Researcher: The target is an Abi-like protein from Helicobacter, with this sequence: MLDFSALSLQETQRLFSKERVASYESPKQHFDNLALIGAISQNLGISEILLRNKIDSIMSGNMPNLLWLERLPSELQSHIDKSLSKHKIISTQSLGFWLKVIDAHKIHSKLFSYDFLENLNFKKYYERNANRFKNGVRLRRYHKASLLLHLLRNLRNRAFHFENLYKLNEDNKPRLMASIKSEKNSLAVINLQTDKIEVLLEDLIGEFYKEAENT

The starting minibinder is: MQELLEKVIEEAEIQDNNKLEDAVDDLMDELKAAGKGSPEDFKTAGKLVNAPGPEAYDKMIAIVKKAMS

Computed backbone of the complex, before any changes:
């Protein structure tokens, strides 16, 4: 097994690029980031697969078989090859596709239990998060659902491109974040601290494991 | 309060669950501020926003109407 900890800074920069290494506090943090991506990859995969299947379950309850796929906005219809099995169609779509399905059918809150969303305090994921828009209006359940889903998509994208999960924005908040706007154009921003990534994924898996509530 | 109930009924006929959730939460917030209804009823009504079928909406409306009286 190769020991990359023995490399000089110059050797590390040559092998992994100067620009990539410079985005970290140290060369060690660069390798810690790759180890972190490896450590969370199973739960990222589980989260995405369970989400896809829960969306399909909810939509199939509304429309039998593959009919819900035909009700998508035209821009998404080009992703659908009806000659393929349902399983194949579902398994080949990006997470961005699934977020658009959720938006088109307004099923954000259906993906989570009522009690989870109602009681969710976003300080769980970063101590400086608030549970409101900047104008002071509280986040409703569908706002919280939307923020969680975008956070999963943003986390997944950064992890699978091997980007820096430790990165901070200029305001010293985690780069991992999601935002939404209210109808009054007020912003809400939720950050995800690196050491809370596994907590988020466990919460999402636990919620996506559950069947949609009926009453 | 009656105006909020009419909005809940209107949004229950529209298939935008997010707008329905807003309308129901607005009504329940006003009921709570007036000291009306129970936490259990509010939880049940909130869950019914996401339940399948028009029967769930009828049950939800009945619960909030009961709290209004």
């Amino acid at each position: 097994m190769l020991d990359f900890s023995a490399l000089s800074l110059q050797e590390t920069q040559r092998l992994f690029s100067k620009e990539r290494v410079a985005s970290y506090e140290s060369p060690k943090q660069h390798f810690d980031n790759l180890a972190l991506i490896g450590a969370i990859s199973q739960n990222l995969g589980i989260s995405e697969i369970l989400l896809r299947n829960k969306i399909d379950s909810i939509m199939s309850g509304n429309m039998p078989n593959l009919l819900w796929l035909e009700r998508l906005p035209s821009e998404l219809q080009s992703h659908i090859d009806k000659s393929l099995s349902k399983h194949k169609i579902i398994s080949t779509q990006s997470l961005g596709f699934w977020l658009k399905v959720i938006d088109a059918h307004k099923i954000h809150s259906k993906l989570f239990s009522y009690d989870f969303l109602e009681n969710l305090n976003f300080k769980k994921y970063y101590e400086r998060n608030a549970n409101r828009f900047k104008n002071g209006v509280r986040l409703r359940r569908y706002h919280k659902a939307s923020l969680l889903l975008h956070l999963l998509r943003n986390l997944r994208n950064r992890a699978f491109h091997f980007e820096n999960l430790y990165k901070l924005n200029e305001d010293n908040k985690p780069r991992l974040m999601a935002s939404i706007k209210s109808e009054k154009n007020s912003l809400a921003v939720i950050n995800l601290q690196t050491d809370k990534i596994e907590v988020l994924l466990e919460d999402l898996i636990g919620e996506f494991y559950k069947e949609a509530e009926n009453t | 309060m009656q105006e909020l109930l009419e909005k809940v009924i209107e949004e229950a006929e529209i298939q935008d669950n997010n707008k329905l959730e807003d309308a129901v939460d607005d009504l329940m917030d006003e009921l709570k501020a007036a000291g009306k209804g129970s936490p259990e009823d509010f939880k049940t009504a909130g869950k019914l926003v996401n339940a399948p079928g028009p029967e769930a909406y009828d049950k939800m409306i009945a619960i909030v109407k009961k709290a209004m009286s």

Modeller: Every structure and outcome here is a computed prediction, not an experimental measurement.

Researcher: The first round is Glu10Lys, in binder helix 1, where the glutamate has no lasting contact with the target. Is it true that predicted recognition would suffer?

Modeller: No, recognition is predicted to improve, and this design becomes the reference, the best so far, on which new swaps are made. The lysine has no lasting contact either. The swap makes the binder less negative, but the contacts don't explain the gain.

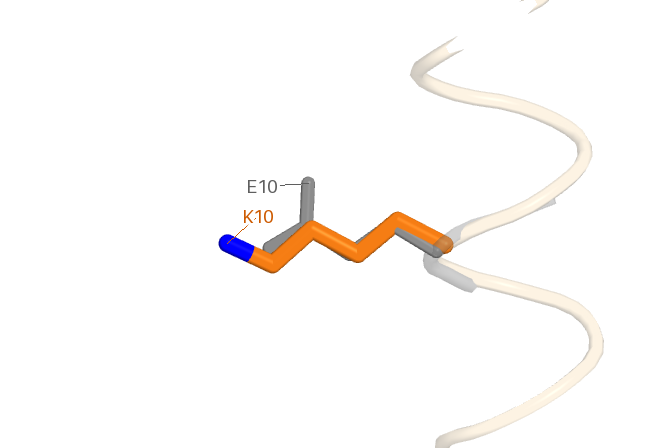
Glu10Lys, with the old side chain gray and the new one orange; target residues, blue in close-ups, are too distant to appear here. The close-ups each come from a single predicted structure, whose polar contacts are dashed; some don't hold up in repeat predictions, and the text doesn't count them.

Researcher: Binder Asp16, in the loop before helix 2, rests against target Lys106. Does Asp16Pro weaken the modelled hold?

Modeller: Yes, the predicted hold is much weaker, so the reference stands. Proline only grazes Lys106, and binder Asn18 loses its hydrogen bond to target His108. Proline restricts the backbone, which may shift the start of helix 2.

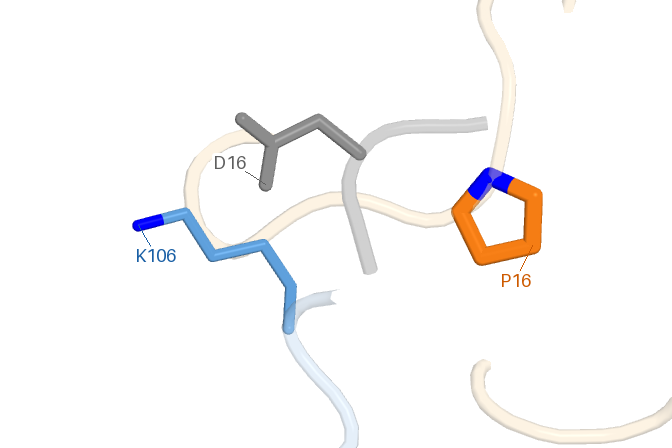
Asp16Pro beside target Lys106.

Researcher: Binder Asn17, at the start of helix 2, lightly brushes target Lys106 and Lys110. Following Asn17Asp, how does the design compare with the reference?

Modeller: It is predicted to bind worse, and Asn17 stays. The aspartate does form a salt bridge with Lys110, so the contacts don't account for the loss. One possibility is that the bridge fails to repay the cost of drawing charged groups out of water.

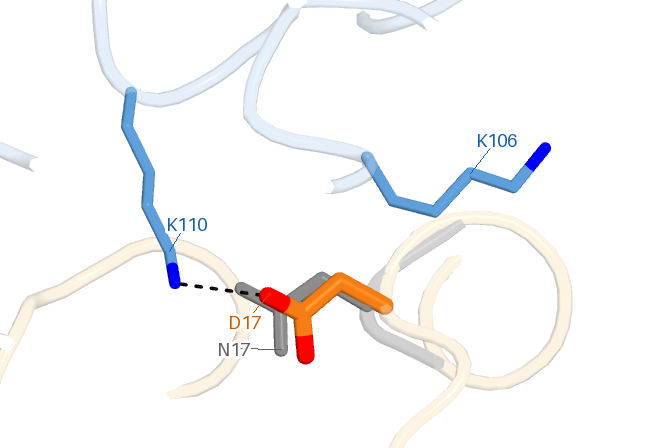
Asn17Asp with target Lys106 and Lys110.

Researcher: Glu11Gln/Ala56Gly changes binder helices 1 and 4, at positions with no persistent target contact. Is the result expected to be a worse binder?

Modeller: No, it is predicted to bind better, and both swaps join the reference. Neither new residue settles against the target, so the contacts offer no explanation. One swap removes a negative charge and the other a methyl group, but since they come together, neither can take the credit.

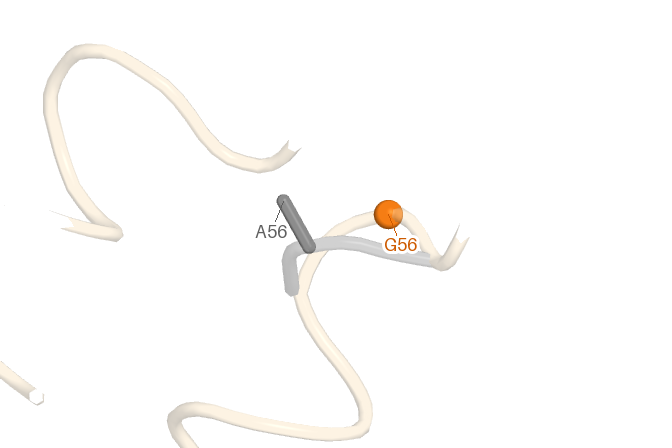
Ala56Gly, with no target residue near enough to show.

Researcher: Binder Lys47, in helix 3, lies against target Tyr114. Were the binder to carry Lys47Asn, how would it fare?

Modeller: Worse than the reference, by prediction, so the lysine remains. Asparagine scarcely reaches Tyr114, although binder Lys43 gains packing with target Asp115. Lysine's long carbon chain probably offers the aromatic ring a surface that a short amide cannot.

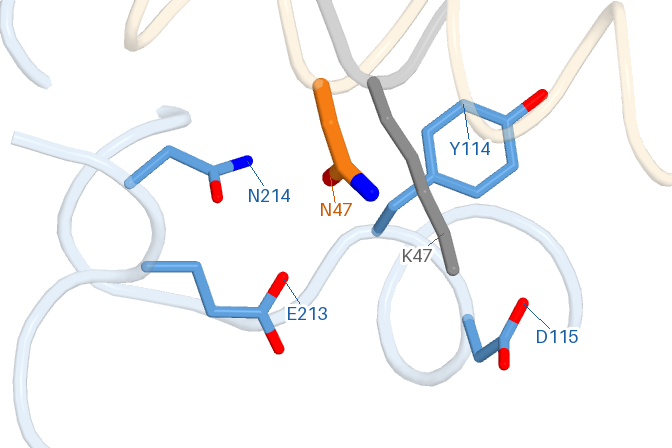
Lys47Asn near target Tyr114, Asp115, Glu213 and Asn214.

Researcher: Binder Glu21, in helix 2, hydrogen-bonds to target Ser109 and the backbone of Arg141 and Tyr142. It also nestles against those last two and forms a salt bridge with Arg141. If the reference acquires Glu21Val, which way does predicted binding move?

Modeller: Sharply downward in the prediction, and the swap is dropped. Valine keeps only the contact with Tyr142, while binder Leu48 now meets target Thr215. The likely cause is the missing carboxylate, which both accepts hydrogen bonds and pairs with the arginine's charge.

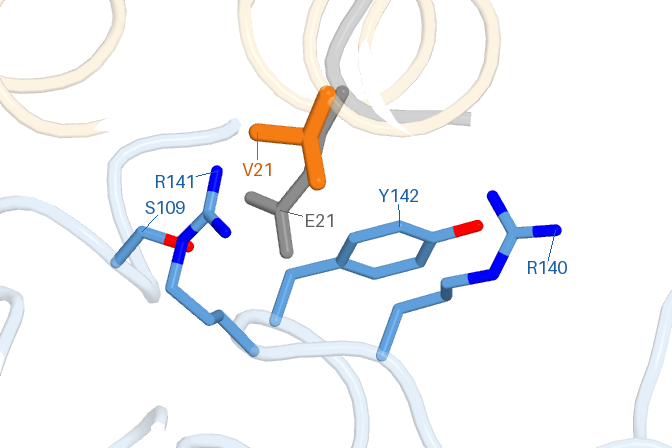
Glu21Val with target Ser109, Arg140, Arg141 and Tyr142.

Researcher: Glu21Thr puts a small polar residue in place of that same glutamate, bonded to target Ser109, Arg141 and Tyr142. Is it true that modelled recognition would be impaired?

Modeller: True, predicted recognition falls, and the reference keeps Glu21. Threonine only leans on Tyr142. Binder Asn50 gains a hydrogen bond to Ser109, but binder Asn18 loses its bond to target His108. A short, neutral side chain seems unable to replace glutamate's reach and charge, even with a hydroxyl.

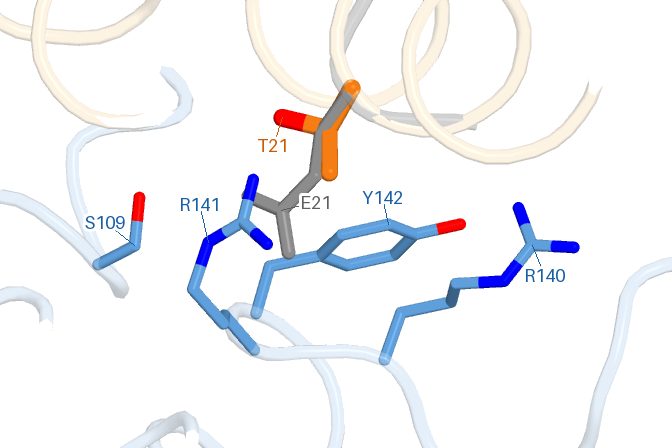
Glu21Thr facing target Ser109, Arg140, Arg141 and Tyr142.

Researcher: In binder helix 2, Asn18 sits against target Lys106 and Tyr142 and hydrogen-bonds to His108, while Lys19 just brushes target Glu183. Does Asn18Asp/Lys19Tyr reduce the predicted hold?

Modeller: Yes, the computed hold is greatly reduced, and neither swap is kept. Yet Asp18 retains those contacts, adding packing with His108 and a backbone-to-backbone hydrogen bond with Lys106, which Tyr19 also touches. Binder Asp29 and Lys47 even gain salt bridges to target Arg140 and Asp115, respectively. The contacts don't explain the drop, and neither swap can be singled out.

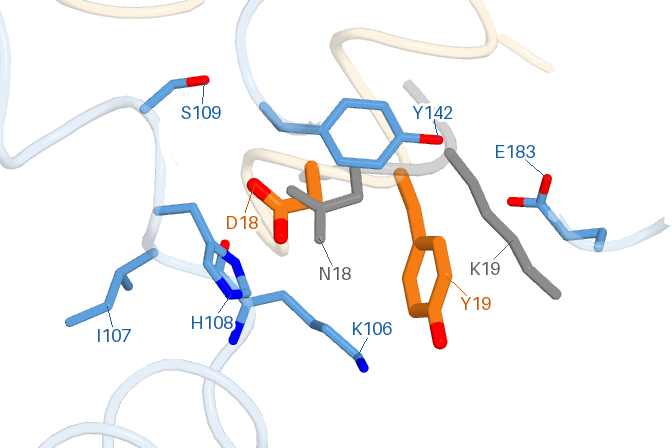
Asn18Asp/Lys19Tyr among target Lys106, His108, Tyr142 and Glu183.

Researcher: Binder Pro54, in the loop between helices 3 and 4, makes no consistent target contact. After Pro54Ile, how does the design compare with the reference?

Modeller: It is predicted to bind better and becomes the new reference. Isoleucine itself only skims target Asn62. Elsewhere, target Lys110 gains packing from binder Asn17 and a hydrogen bond from the backbone of binder Val49, and binder Lys47 forms a salt bridge with target Asp115. Binder Asp25 loses its packing with target Arg140. Removing proline's constraint may let the loop and its neighbours settle more favorably.

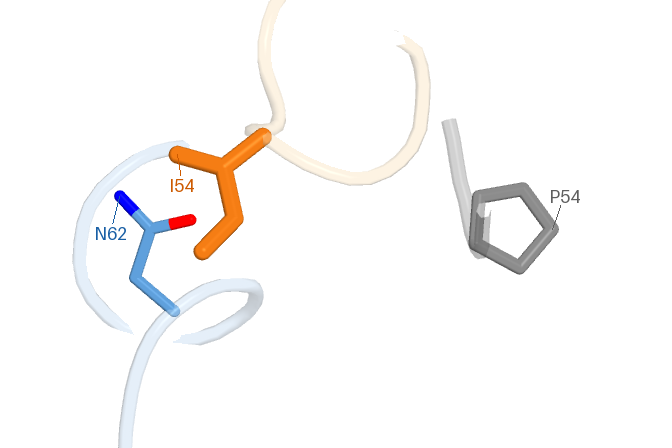
Pro54Ile near target Asn62, with the old binder superimposed on the new pose.

Researcher: Binder Asn50, in helix 3, hydrogen-bonds to target Arg141 and the backbone of Ser109 and Phe112, and fits against Ser109 and Tyr114. Is the design expected to bind worse after Asn50Gln?

Modeller: Yes, predicted binding is worse, so Asn50 stays. Glutamine makes the same set of contacts, which leaves the loss unexplained. Perhaps its extra methylene costs some strain or freedom when the amide is held in the same place.

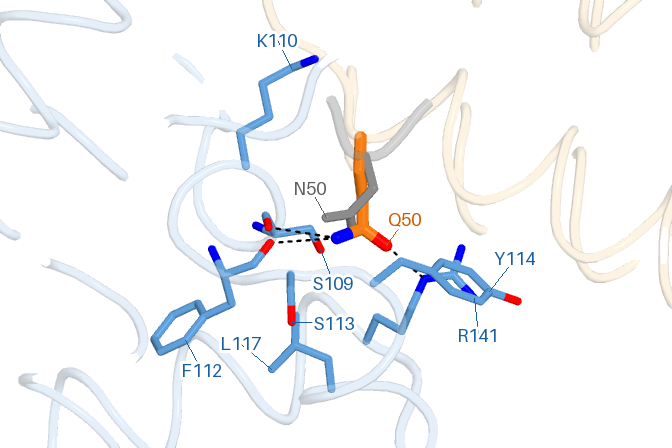
Asn50Gln amid target Ser109, Phe112, Tyr114 and Arg141.

Researcher: Were the binder to carry Glu21Ile, trading the glutamate that bonds with target Ser109, Arg141 and Tyr142 for a branched hydrocarbon, how would it fare?

Modeller: It is expected to fare worse, leaving the reference unchanged. Isoleucine lies against Arg141 and Tyr142 without the polar bonds. Binder Asn17 gives up its contacts with target Lys106 and bonds to Ser109, and binder Val49 loses its backbone bond to target Lys110. As with valine and threonine, packing apparently cannot substitute for the carboxylate.

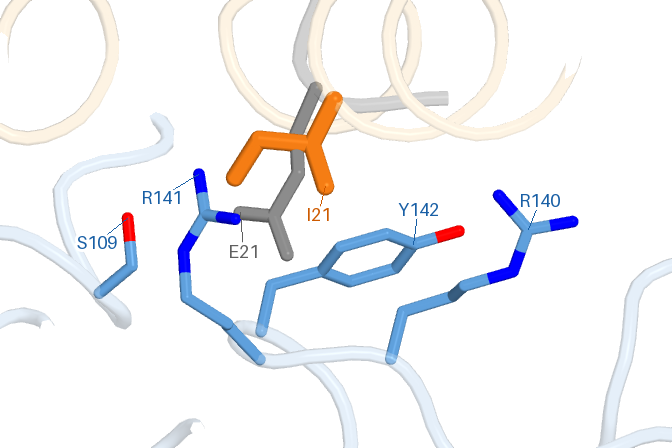
Glu21Ile alongside target Ser109, Arg140, Arg141 and Tyr142.

Researcher: In the current reference, binder Asn17 hydrogen-bonds to the backbone of target Lys106 and rests against Lys106 and Lys110. With Asn17Gln, which direction would modelled binding take?

Modeller: Steeply downward, the prediction says, so the swap is discarded. Glutamine hardly meets either lysine. Binder Asn18, Val49 and Asn50 also lose hydrogen bonds to target His108, Lys110 and Ser109, respectively. Together with the aspartate result, this suggests that the position suits an amide that is short as well as neutral.

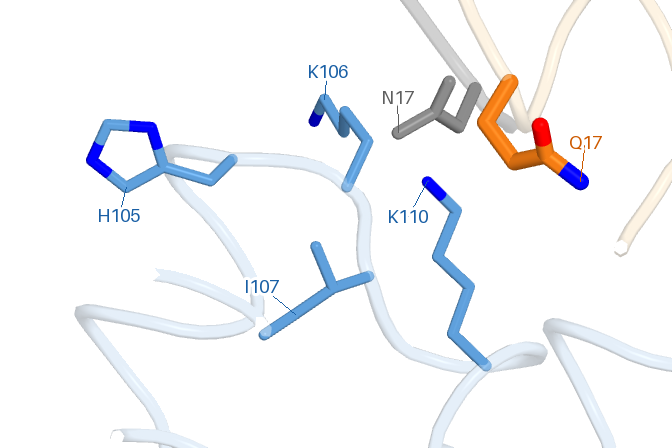
Asn17Gln with target His105, Lys106, Ile107 and Lys110.

Researcher: Binder Asp22, in helix 2, holds target Arg140 through a salt bridge and a backbone hydrogen bond, and both touches and hydrogen-bonds to Tyr142. The backbone of binder loop residue Gly53 bonds to target Lys110. Is it true that Asp22Ser/Gly53Glu would impair predicted recognition?

Modeller: True, recognition is predicted to decline, and neither swap goes forward. Ser22 keeps only the hydrogen bond to Tyr142, while Glu53 leaves Lys110 and grazes target Asn214. Binder Asn50 and Tyr57 lose bonds to target Arg141 and Lys110, respectively, though binder Asp25 and Asp29 gain contacts with Arg140. The lost charge, the bulkier loop or both could be responsible.

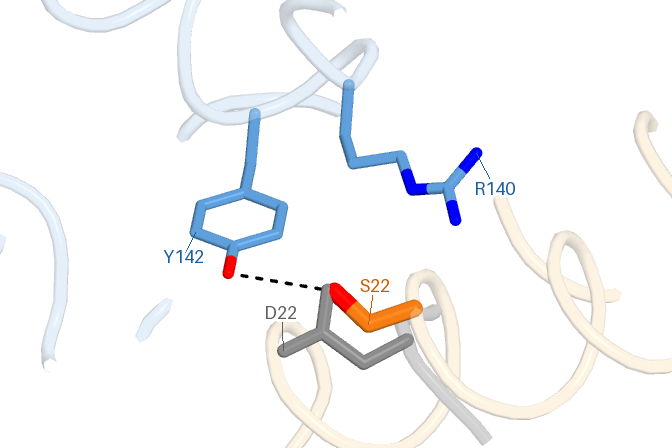
Asp22Ser next to target Arg140 and Tyr142.

Researcher: Binder Asp26, a turn further along helix 2, also has a salt bridge with target Arg140. Does Asp26Ile loosen the modelled hold?

Modeller: Yes, the predicted hold is looser, so Asp26 remains. Isoleucine makes only glancing contact with Arg140, and binder Asp22 and Gly53 lose their backbone bonds to target Arg140 and Lys110, respectively. The arginine probably favors an acidic partner here over a hydrophobic one.

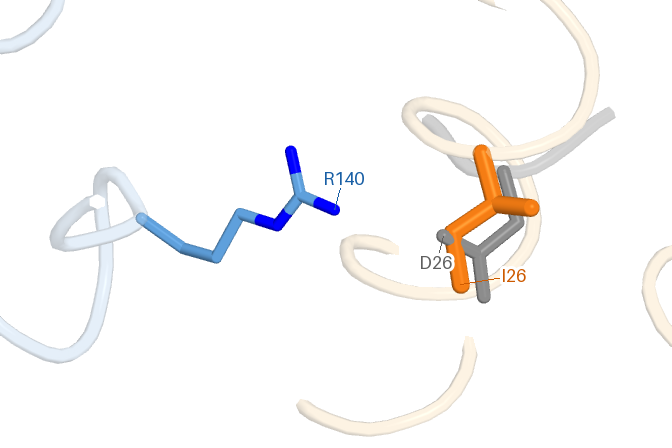
Asp26Ile beside target Arg140.

Researcher: Binder Val49, in helix 3, hydrogen-bonds to target Lys110 through its backbone. Following Val49Tyr, how does the design compare with the reference?

Modeller: It is predicted to bind far worse, and valine is retained. The backbone bond survives, but binder Asn17 comes away from Lys110, and binder Asn18 and Asp22 lose hydrogen bonds to target His108 and Arg140, respectively. Those losses all lie in helix 2, suggesting that the large ring disturbs how that helix sits.

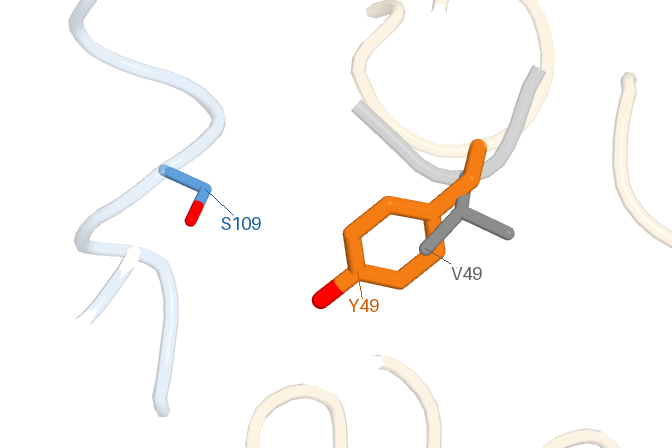
Val49Tyr near target Ser109.

Researcher: Glu21Leu/Lys47Ser replaces both the binder glutamate that engages target Ser109, Arg141 and Tyr142 and the binder lysine that lies along target Tyr114 and pairs with Asp115. Is this predicted to be a worse binder?

Modeller: Yes, it is predicted to be far worse, and the reference stands. The binder cannot be placed reliably on the target, so there are no new contacts to describe. Other swaps at each position are unfavorable on their own, so both may contribute, but their shares are unknown.

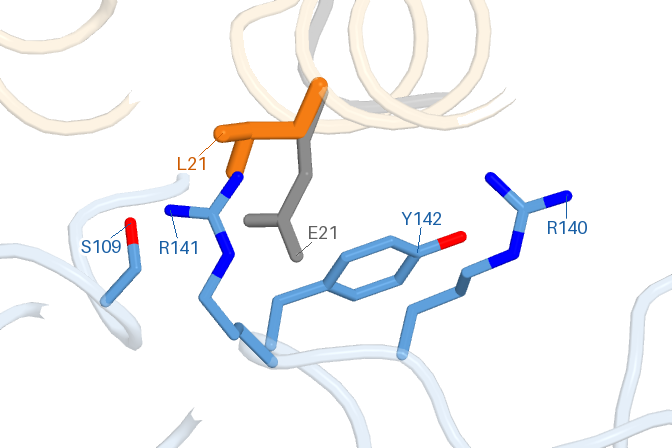
Glu21Leu with target Ser109, Arg140, Arg141 and Tyr142.

Researcher: Binder Asn18 touches target Lys106 and Tyr142 and hydrogen-bonds to His108. Were the binder to carry Asn18Leu, how would it fare?

Modeller: Much worse than the reference, by prediction, so Asn18 stays. Leucine fits against all those residues, but its side chain cannot hydrogen-bond. Despite some new packing elsewhere, binder Asn17 loses its packing with target Lys106 and Lys110, and binder Glu21 its bond to the backbone of target Arg141. The small amide probably helps align this stretch of helix 2.

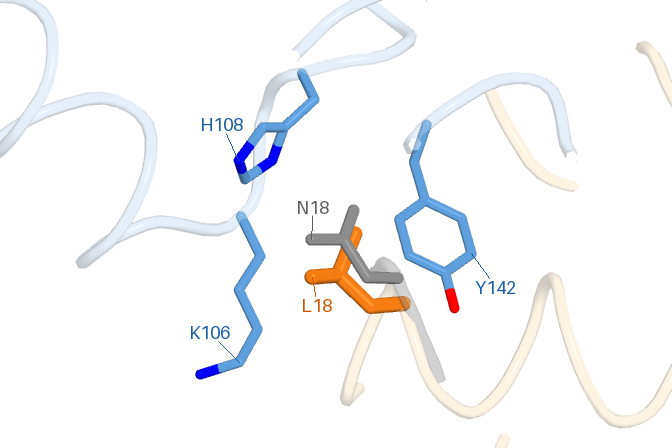
Asn18Leu among target Lys106, His108 and Tyr142.

Researcher: Binder Asn50 bonds to target Ser109, Phe112 and Arg141 and lies against Tyr114. If the reference acquires Asn50Leu, where does predicted binding go?

Modeller: Far downward in the prediction, and the swap is not kept. Leucine touches target Ser109, Lys110 and Asn214 but makes none of the hydrogen bonds. Binder Glu21 loses its bond to the Arg141 backbone, and binder Lys47 its salt bridge with target Asp115. Given the glutamine result, the site seems to favor both asparagine's polarity and its length.

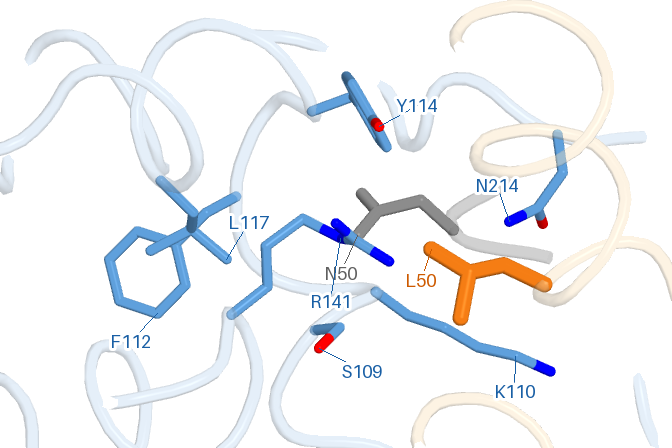
Asn50Leu with target Ser109, Lys110, Phe112, Tyr114, Arg141 and Asn214.

Researcher: Which design is best overall?

Modeller: The one carrying Glu10Lys/Glu11Gln/Pro54Ile/Ala56Gly. It is predicted to bind far better than the start, with a confidently modelled interface. Its sequence is: MQELLEKVIKQAEIQDNNKLEDAVDDLMDELKAAGKGSPEDFKTAGKLVNAPGIEGYDKMIAIVKKAMS

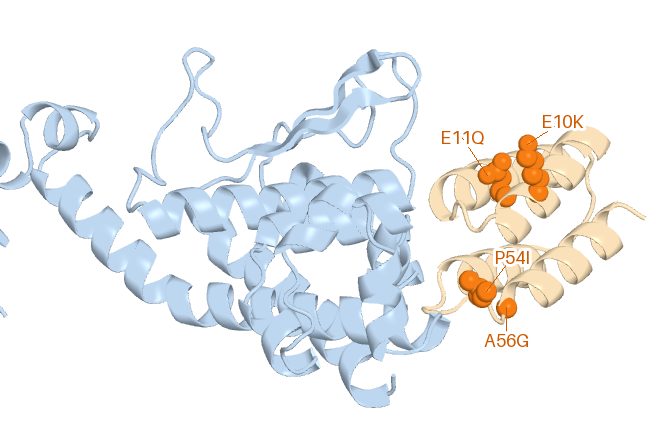
The whole final complex, with the target pale blue, the binder pale orange and side chains that differ from the start as orange spheres.

Researcher: What does this target want from a binder?

Modeller: The predictions favor a closely fitted polar interface. On binder helix 2, that means acidic side chains facing target Arg140 and Arg141: aspartates at 22, 25 and 26, and a glutamate at 21 that also reaches target Ser109 and nearby backbone. They favor short, neutral amides at binder positions 17, 18 and 50, bonding along the target stretch from Lys106 to Phe112. On helix 3, Lys43 and Lys47 offer carbon chains to target Tyr114 and positive charges to Asp115. Target Lys110 is held by binder Tyr57 and the backbone of Val49, Ala51 and Gly53. For binder Asp25, Lys43, Ala51 and Tyr57, the evidence is modelled contacts alone, and Asp22 and Gly53 change only as a pair.

The predicted gains all come from positions that had no lasting target contact, so those look the most promising to vary. The predictions disfavor hydrophobic replacements for the bonded polar residues, longer amides at 17 or 50, aspartate at 17, proline at 16, a short side chain at 47 and a bulky ring at 49.